# Antibody changes at the surface of a MerR-like protein

The target is a MerR-like DNA binding protein from Pseudonocardia.

Target sequence: MNDEPRLVPTSVLARVLGLSDRTIQRYRQLGVLKPDVVSPGGHARWNVEKVRQKLRELAEQGRDEA

Starting antibody Fv, numbered sequentially along each chain: VH: QVQLVQSGAEVKKPGSSVKVSCKASGGSVRKHLISWVRQAPGQGLEWMGWIIPVFDTTNYAQKFQGRVIITADESSNTAYMELNSLKSEDTAVYYCAKLLIYATANFKLVIRQDKIIWGQGTMVTVSS VL: DIVLTQTPLSLPVSLGDQASISCRSSQSLLDDDGVNFLHWYLQKPGQSPKLLIYKASNRKSGVPDRFSGSGSGTDFTLKISRVEAEDLGVYFCSQMMHKLQMTFGAGTKLELK

The predicted pose of the binder on its target:
């Protein structure tokens, strides 16, 4: 299997997750999410499946805590 | 019933390091925000930093940047705070606190301050 | 950086008195949904802090109704209608709105005259 993860810009991550660019940037600014790569110009790149899986773990916890 | 149990009191010399542990008896530390706060004798509460293990992220107060390392070990369900290059001013009770973090169905993150659980505190005395 | 200023720093009382503690924030703690992210803790000697009031006015489960919180934006108040011996200790206001960094007021010591 090819283990080179496809890295996407913030706008693509936001679209795939159903969130706004502003929400992803807020989570990055808070320090909660860390991009996989940041270019010298400060452009974040993300592994979509990695982020989605972590959010799913927390969504399962939220159901149990509601 | 969730509890946080911290390691025992320590007496240290200036220039040395201390590593305080914070073990959770319920709920995974992986899916929480773990915050460290200290209190010097007769003083108020001072925030040191936090870790969110699921995201592999940390944030340290500027005052402690470069001296503090906060980690978590999921297999033992324990968080750690290590403070290096100790000075007498670091004499304090060190607390860990665990805050619930979760995501809504549409993946918005929520951190529940009202669900905070505190450890019992660990006295660290730094003296010659 | 947010600064929380508590007044008074020491509040001597007799049992049965009403007590009032103020917390002022250097920046608004009111979010876009009308929620104030200001919390109150009590710390007794030798103990970890215990949450009393969250989001300005909500009592945590098990906290007696003689405790009430009020205020909005930058100015907040904790009131104790009739002080009992178990209420003595140090009260802290706290916020965690900005960068998830915990900010505490300096504390108000509630003590017997």
């Amino acid at each position: 299997m090819n283990d080179e993860p496809r890295l996407v810009p913030t706008s693509v991550l936001a679209r795939v997750l159903g969130l706004s660019d502003r929400t992803i940037q807020r989570y990055r600014q808070l320090g909660v999410l860390k991009p996989d790569v940041v270019s010298p110009g400060g452009h974040a790149r993300w592994n979509v499946e990695k982020v989605r899986q972590k959010l799913r773990e927390l969504a399962e916890q939220g159901r149990d805590e509601a | 019933q969730v509890q946080l149990v911290q390691s025992g009191a320590e007496v240290k010399k200036p220039g040395s390091s201390v590593k305080v542990s914070c073990k959770a008896s319920g709920g995974s530390v992986r899916k929480h925000l773990i915050s460290w706060v200290r209190q010097a004798p007769g003083q108020g509460l001072e925030w040191m930093g936090w870790i969110i293990p699921v995201f592999d992220t940390t944030n340290y107060a500027q005052k402690f940047q470069g001296r503090v390392i906060i980690t978590a070990d999921e297999s033992s369900n324990t968080a750690y705070m290590e403070l290096n290059s100790l000075k007498s001013e670091d004499t304090a009770v060190y607390y860990c606190a665990k805050l619930l973090i979760y995501a809504t169905a549409n993946f918005k993150l929520v951190i529940r301050q009202d669900k905070i659980i505190w450890g019992q505190g660990t006295m660290v005395t730094v003296s010659s | 950086d947010i600064v929380l200023t508590q007044t008074p720093l020491s509040l001597p009382v007799s049992l049965g008195d009403q007590a009032s503690i103020s917390c002022r924030s250097s920046q608004s703690l009111l979010d876009d949904d009308g929620v104030n992210f200001l919390h109150w803790y009590l710390q007794k000697p030798g103990q970890s802090p215990k949450l009393l009031i969250y989001k300005a006015s909500n009592r945590k489960s098990g906290v007696p109704d003689r405790f009430s919180g009020s205020g909005s934006g930058t100015d907040f108040t904790l009131k104790i209608s009739r002080v009992e011996a178990e209420d003595l200790g140090v009260y802290f206001c706290s916020q965690m709105m900005h960068k998830l960094q915990m900010t505490f007021g300096a504390g108000t010591k509630l003590e017997l005259k």

All structures and binding outcomes here are computational predictions, and none has been measured.

## CDR-H2 and the CDR3 loops

What happens when heavy I52L in CDR-H2 is paired with heavy L109M in CDR-H3?

The variant ranks worse than the starting design. Leucine at heavy 52 rests against target V32, as isoleucine does. Methionine at heavy 109 keeps the contacts with target Y27 and L55 and also reaches V32 and L58. These contacts do not explain the decline, but they show that touching more of the target need not help.

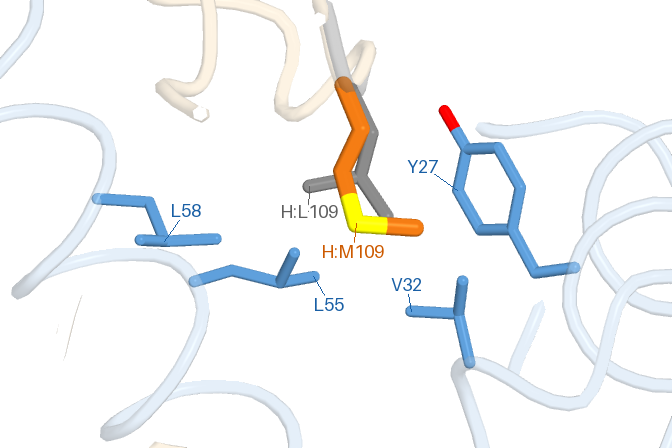
Heavy L109M beside target Y27, V32, L55 and L58, with the old side chain gray, the new one orange and target residues blue. Each close-up shows one of several predicted models, with close polar atoms joined by dashes; the text follows the consensus of the predictions, so the two can differ.

How does the design fare with heavy D56W in CDR-H2 and heavy Y102I in CDR-H3?

Predicted binding is weaker. Heavy D56 only grazes target K34, and tryptophan finds no lasting partner. Isoleucine at heavy 102 keeps target G62 but gives up Q61. Heavy R30 also loses its salt bridge to target E57, and heavy K31 leaves target E57 and L58. Either change could be responsible.

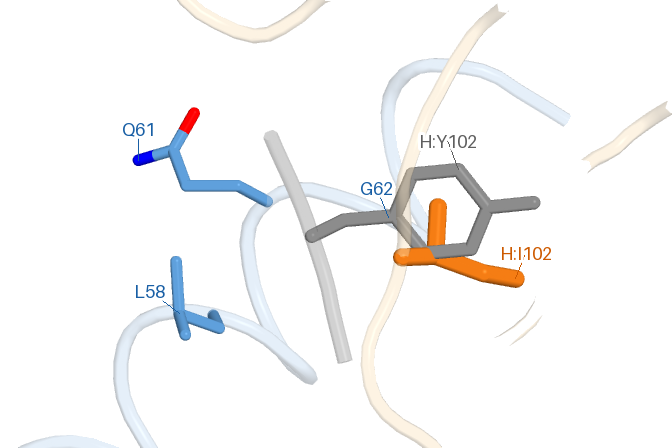
Heavy Y102I with target L58, Q61 and G62.

What follows from heavy F55R in CDR-H2 together with heavy N106V in CDR-H3?

This variant ranks far worse. Heavy F55 lies against target V32, L33, K54, L55 and L58, a mostly hydrophobic patch, while heavy N106 just brushes target L19. The variant cannot be placed reliably on the target. Putting a charge into that patch is the likelier cause, though the changes are not separated.

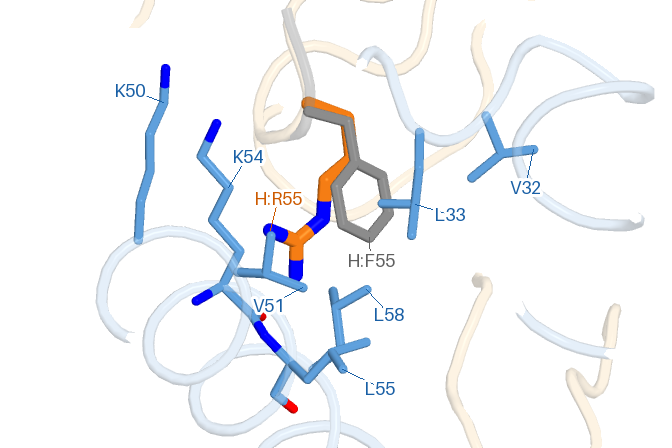
Heavy F55R laid onto the earlier design's pose, near target V32, L33, K54, L55 and L58.

What about changing two CDR-H2 neighbors, with heavy V54Y and F55L?

The pair is predicted to be harmful. Tyrosine at heavy 54 keeps target L58 and trades K54 for a hydrogen bond to E57. Leucine at heavy 55 retains only target V32 and K54, and heavy K31 loses target E57 and L58. Hydrophobic character alone may be unable to replace the broad phenylalanine ring.

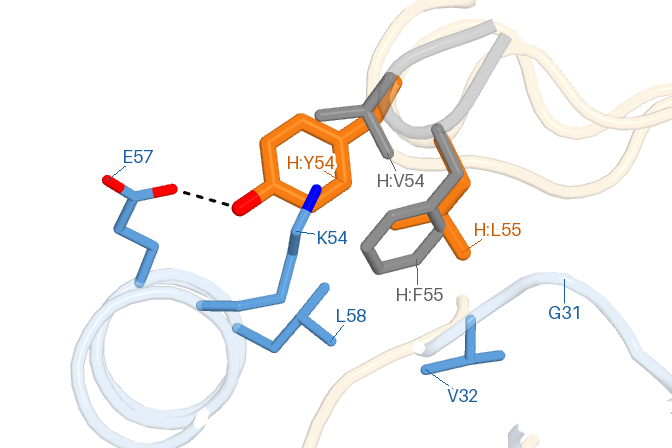
Heavy V54Y and F55L near target G31, V32, K54, E57 and L58, with the old binder laid onto the new pose.

How do heavy F55S and light K99N, in CDR-L3, compare with the starting design?

The variant is predicted to bind worse. Serine leaves the hydrophobic patch, hydrogen bonding to the backbone of target G31 and, through its own backbone, to K34. Light 99 stays marginal, near target L30. Heavy T57 gains target L30 and light H98 gains target R26, but heavy R30 and K31 lose target E57. The new contacts apparently cannot repay the losses.

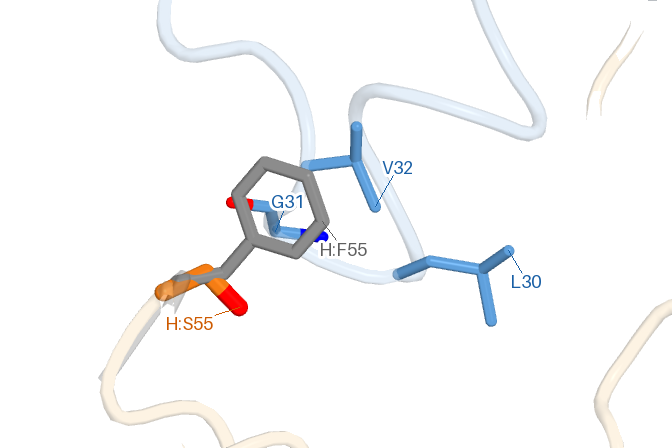
Heavy F55S near target L30, G31 and V32, with the old binder laid onto the new pose.

## CDR-H1 and CDR-H2

What is the effect of heavy K31T in CDR-H1 with heavy Q113M in CDR-H3?

The variant ranks better and becomes the best design so far, so both changes carry forward. Heavy K31 lies along target E57, L58 and Q61; the shorter threonine keeps L58 and Q61 and hydrogen bonds to Q61. Heavy F107 gains target R52, while heavy I101 loses its backbone hydrogen bond to target Q61. A compact polar residue may suit this helix. Heavy 113 has no stable target contact before or after, but could contribute indirectly.

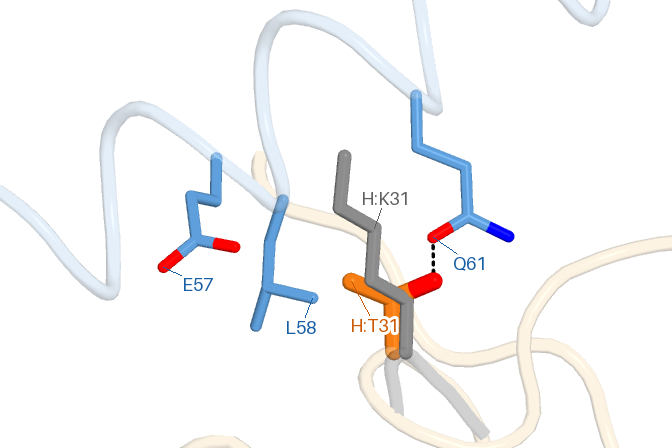
Heavy K31T with target E57, L58 and Q61.

Where do heavy R30S, in CDR-H1, and heavy I52M leave the design?

Together they are predicted to be damaging. Serine, short and uncharged, loses the salt bridge to target E57. Methionine still meets target V32, but nearby heavy V54 loses target L58, heavy F55 loses target L55, and heavy T57 loses its hydrogen bond to the target V32 backbone. Contacts gained by the CDR3 loops do not appear to compensate.

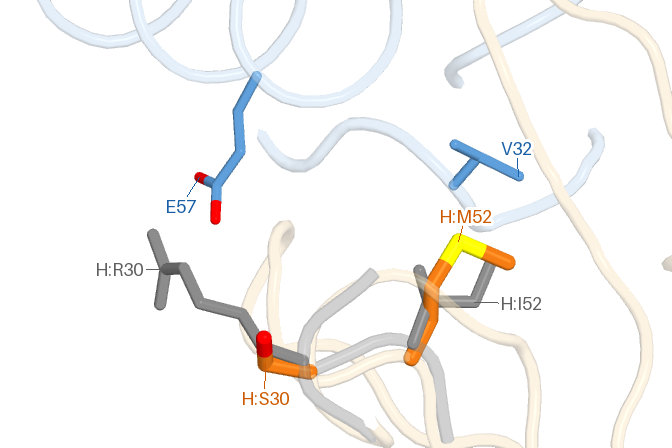
Heavy R30S and I52M with target V32 and E57.

What does heavy F55E do on its own?

Predicted binding is far weaker, and no dependable bound arrangement emerges. This change isolates the ring that covers the patch around target V32 and L58. Burying glutamate there would strip water from a charged group. Along with the arginine, leucine and serine variants, this suggests a need for a large nonpolar side chain.

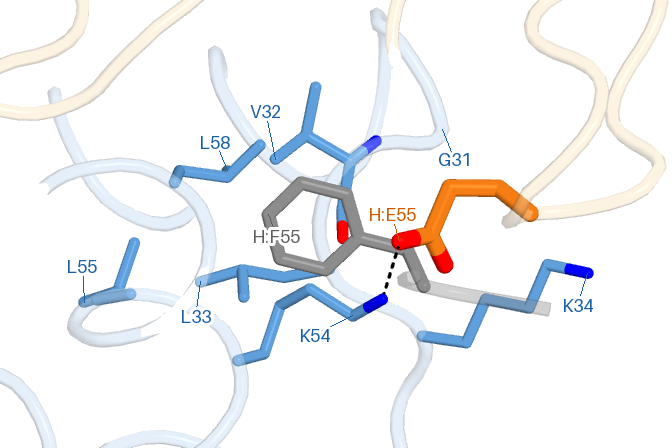
Heavy F55E among target residues including V32, L33, K54, L55 and L58.

And heavy I52R alone?

It ranks far worse. Isoleucine makes a nonpolar contact with target V32, whereas with arginine the complex cannot be modelled with confidence. A long, charged side chain probably fits poorly against this valine.

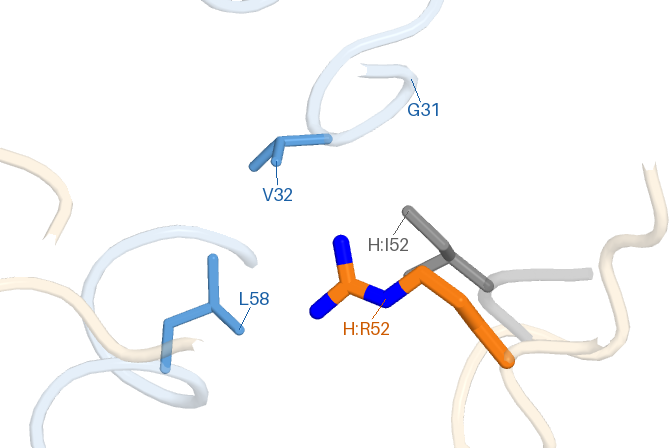
Heavy I52R with target G31, V32 and L58.

How does the design respond to heavy V54I?

The change is predicted to be advantageous and joins the best design so far. Isoleucine keeps valine's contacts with target K54 and L58, adds E57, and forms a backbone hydrogen bond to K54. Heavy T31 also gains target E57, although heavy F55 loses target L55. One extra carbon seems to fill space along the helix without the bulk of tyrosine.

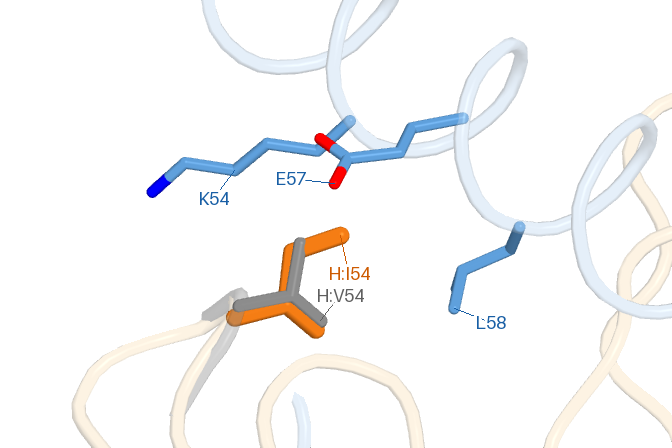
Heavy V54I with target K54, E57 and L58.

## Along CDR-H3

What comes of heavy A103F?

The variant is predicted to bind far worse. Alanine sits against target L58 and A59, while phenylalanine leaves A59 and spreads over Y27, V32, L55 and L58. Heavy T57 loses target V32 and heavy L109 loses target L55. Despite new contacts from heavy H32 and Y102, the ring probably crowds surface that other binder residues already use.

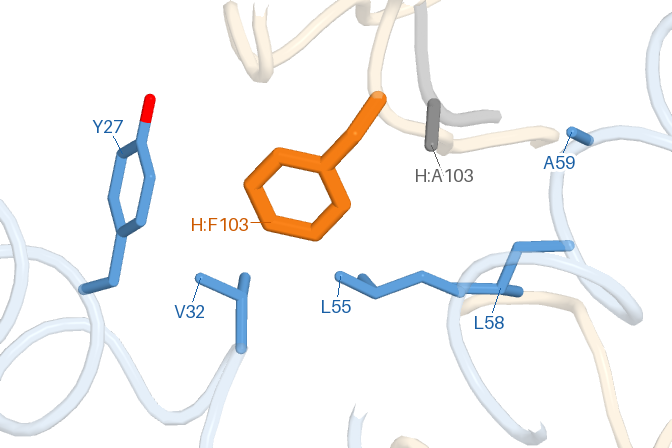
Heavy A103F with target Y27, V32, L55, L58 and A59.

What if heavy L100Y and Y102F are made together?

They are predicted to be tolerated, ranking about the same, and are not kept. Tyrosine at heavy 100 preserves the contact with target E65 and adds hydrogen bonds to the backbone of Q61 and G62, with no evident net gain. Phenylalanine at heavy 102 still rests on target G62, suggesting that the hydroxyl there is dispensable.

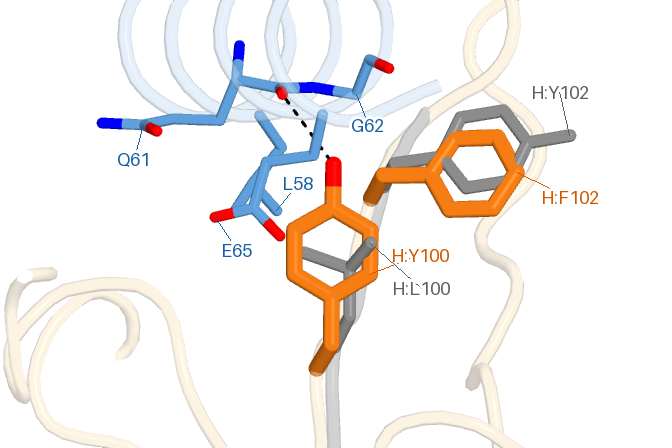
Heavy L100Y and Y102F with target L58, Q61, G62 and E65.

How does heavy F107Q fare alongside light K99G?

The pair ranks worse. Heavy F107 lies against target L17, R52 and L55. Glutamine keeps L17 and L55 and hydrogen bonds to the L17 backbone, but loses R52. Light 99 goes from skimming target Q29 and L30 to skimming only L30, so the lost aromatic surface is the more plausible cause.

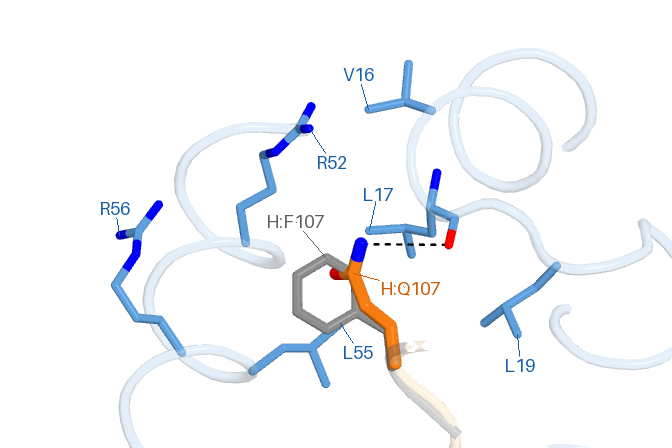
Heavy F107Q among target residues including L17, L19, R52 and L55.

What happens when light K99G is paired with heavy N106D instead?

Predicted binding is about unchanged, and neither change is retained. Heavy 106 has only glancing contact with target L17 and L19 as either residue, and light G99 hardly meets target L30. This tolerance strengthens the case against heavy F107Q in the previous variant.

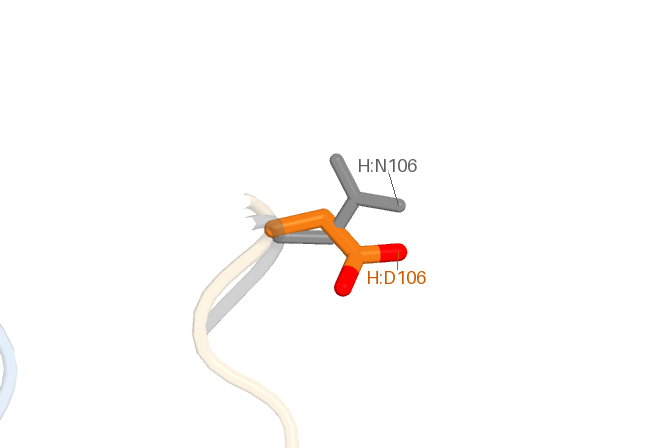
Heavy N106D, with no target residue near enough to be drawn.

What is the result of heavy Y102R with heavy L109Y?

The combination is predicted to be very damaging. Arginine keeps the contact with target G62. Tyrosine at heavy 109 loses the backbone hydrogen bond to target Y27, extends to V32 and L58, and bonds to the V32 backbone. Meanwhile heavy I52 loses its contact with target V32, and heavy T57 its hydrogen bond there. The tyrosine may displace CDR-H2, though arginine could share the blame.

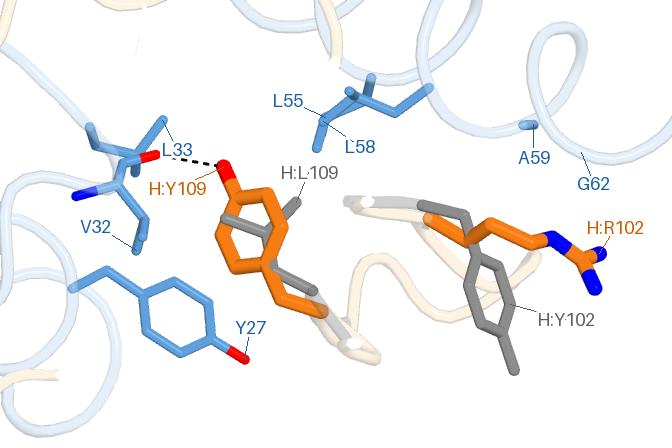
Heavy Y102R and L109Y among target residues including Y27, V32, L55, L58 and G62.

## The rim of the interface

How does heavy I34V in CDR-H1 perform with light K99G?

The variant ranks about level with the best design so far, which stands. Neither isoleucine nor valine at heavy 34 engages the target consistently, and light 99 again gives up only a faint contact with target Q29. Both appear peripheral to binding.

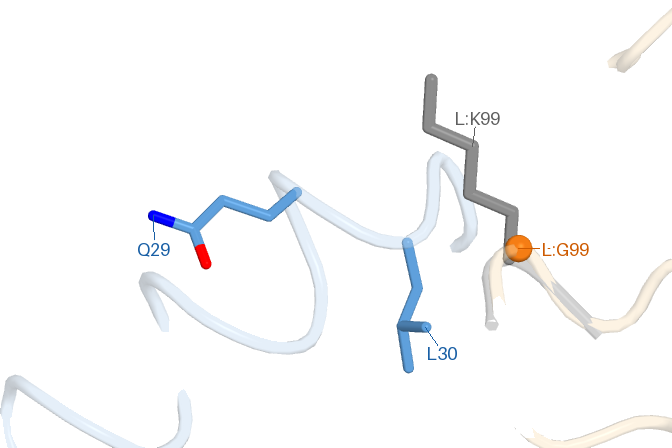
Light K99G with target Q29 and L30.

What do heavy D56E and heavy I101V, in CDR-H3, do together?

They are predicted to be harmless but bring no gain, and are not carried forward. In the best design so far, heavy D56 has a salt bridge and a backbone hydrogen bond to target K34, both of which glutamate loses. Valine at heavy 101 settles against target L58, which isoleucine only grazes. The effects may cancel, or both may be small.

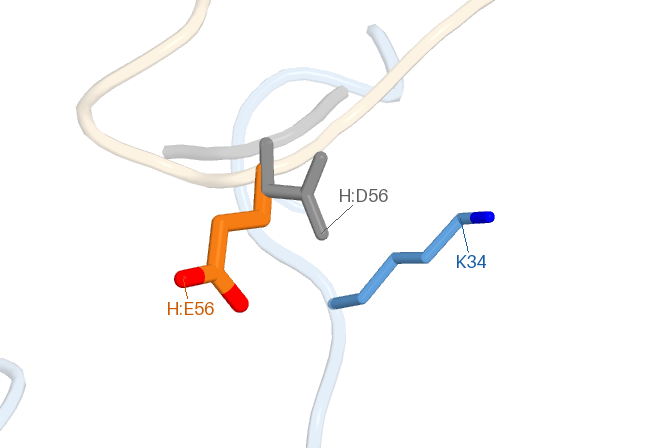
Heavy D56E with target K34.

What does heavy R30Y do by itself?

It is predicted to bind worse. Arginine lies against target E57 and pairs with its charge, whereas tyrosine scarcely reaches it. Heavy T31 also loses contact with target Q61, and heavy T57 with target G31. Taken with the serine variant, this suggests that the positive charge matters.

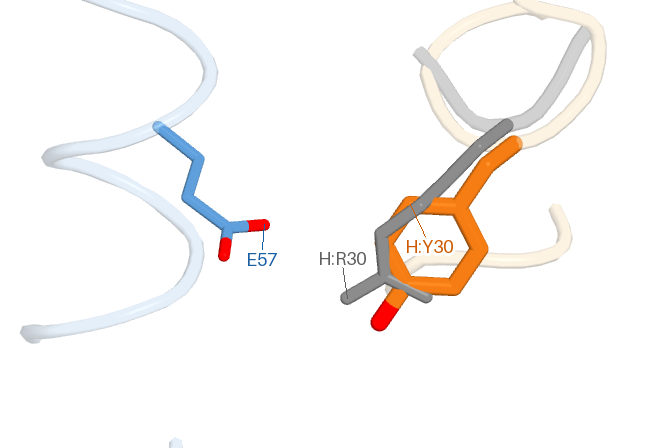
Heavy R30Y with target E57.

## The whole interface

The overall best design carries heavy K31T, V54I and Q113M. It ranks far better than the start, and its predicted interface is moderately confident.

Final sequence: VH: QVQLVQSGAEVKKPGSSVKVSCKASGGSVRTHLISWVRQAPGQGLEWMGWIIPIFDTTNYAQKFQGRVIITADESSNTAYMELNSLKSEDTAVYYCAKLLIYATANFKLVIRMDKIIWGQGTMVTVSS VL: DIVLTQTPLSLPVSLGDQASISCRSSQSLLDDDGVNFLHWYLQKPGQSPKLLIYKASNRKSGVPDRFSGSGSGTDFTLKISRVEAEDLGVYFCSQMMHKLQMTFGAGTKLELK

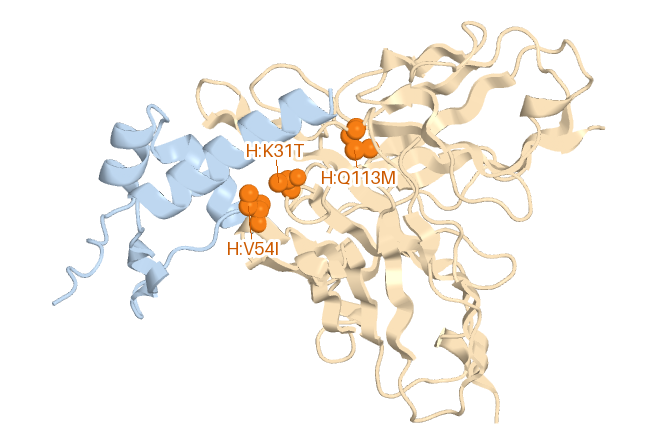
The final complex, with the target pale blue, the binder pale orange and the side chains that differ from the start as orange spheres.

The predictions favor closely fitted nonpolar side chains over the target surface around V32, L55 and L58. In CDR-H2, that means an aromatic ring at heavy 55, supported by isoleucines at heavy 52 and 54. In CDR-H3, they favor a small residue at heavy 103 and, on the evidence of paired changes only, phenylalanine at heavy 107 and leucine at heavy 109. At the rim they favor arginine at heavy 30, opposite target E57, and threonine at heavy 31, whose benefit is seen only together with heavy M113.

Heavy 34, 56, 100, 101, 102 and 106 and light 99 each accept at least one substitution with little predicted effect. The changes to avoid are charges at heavy 52 or 55, smaller residues at heavy 55, loss of the heavy R30 salt bridge, and bulky rings at heavy 103 or, less certainly, heavy 109, where new contacts seem to come at the expense of those made by CDR-H2.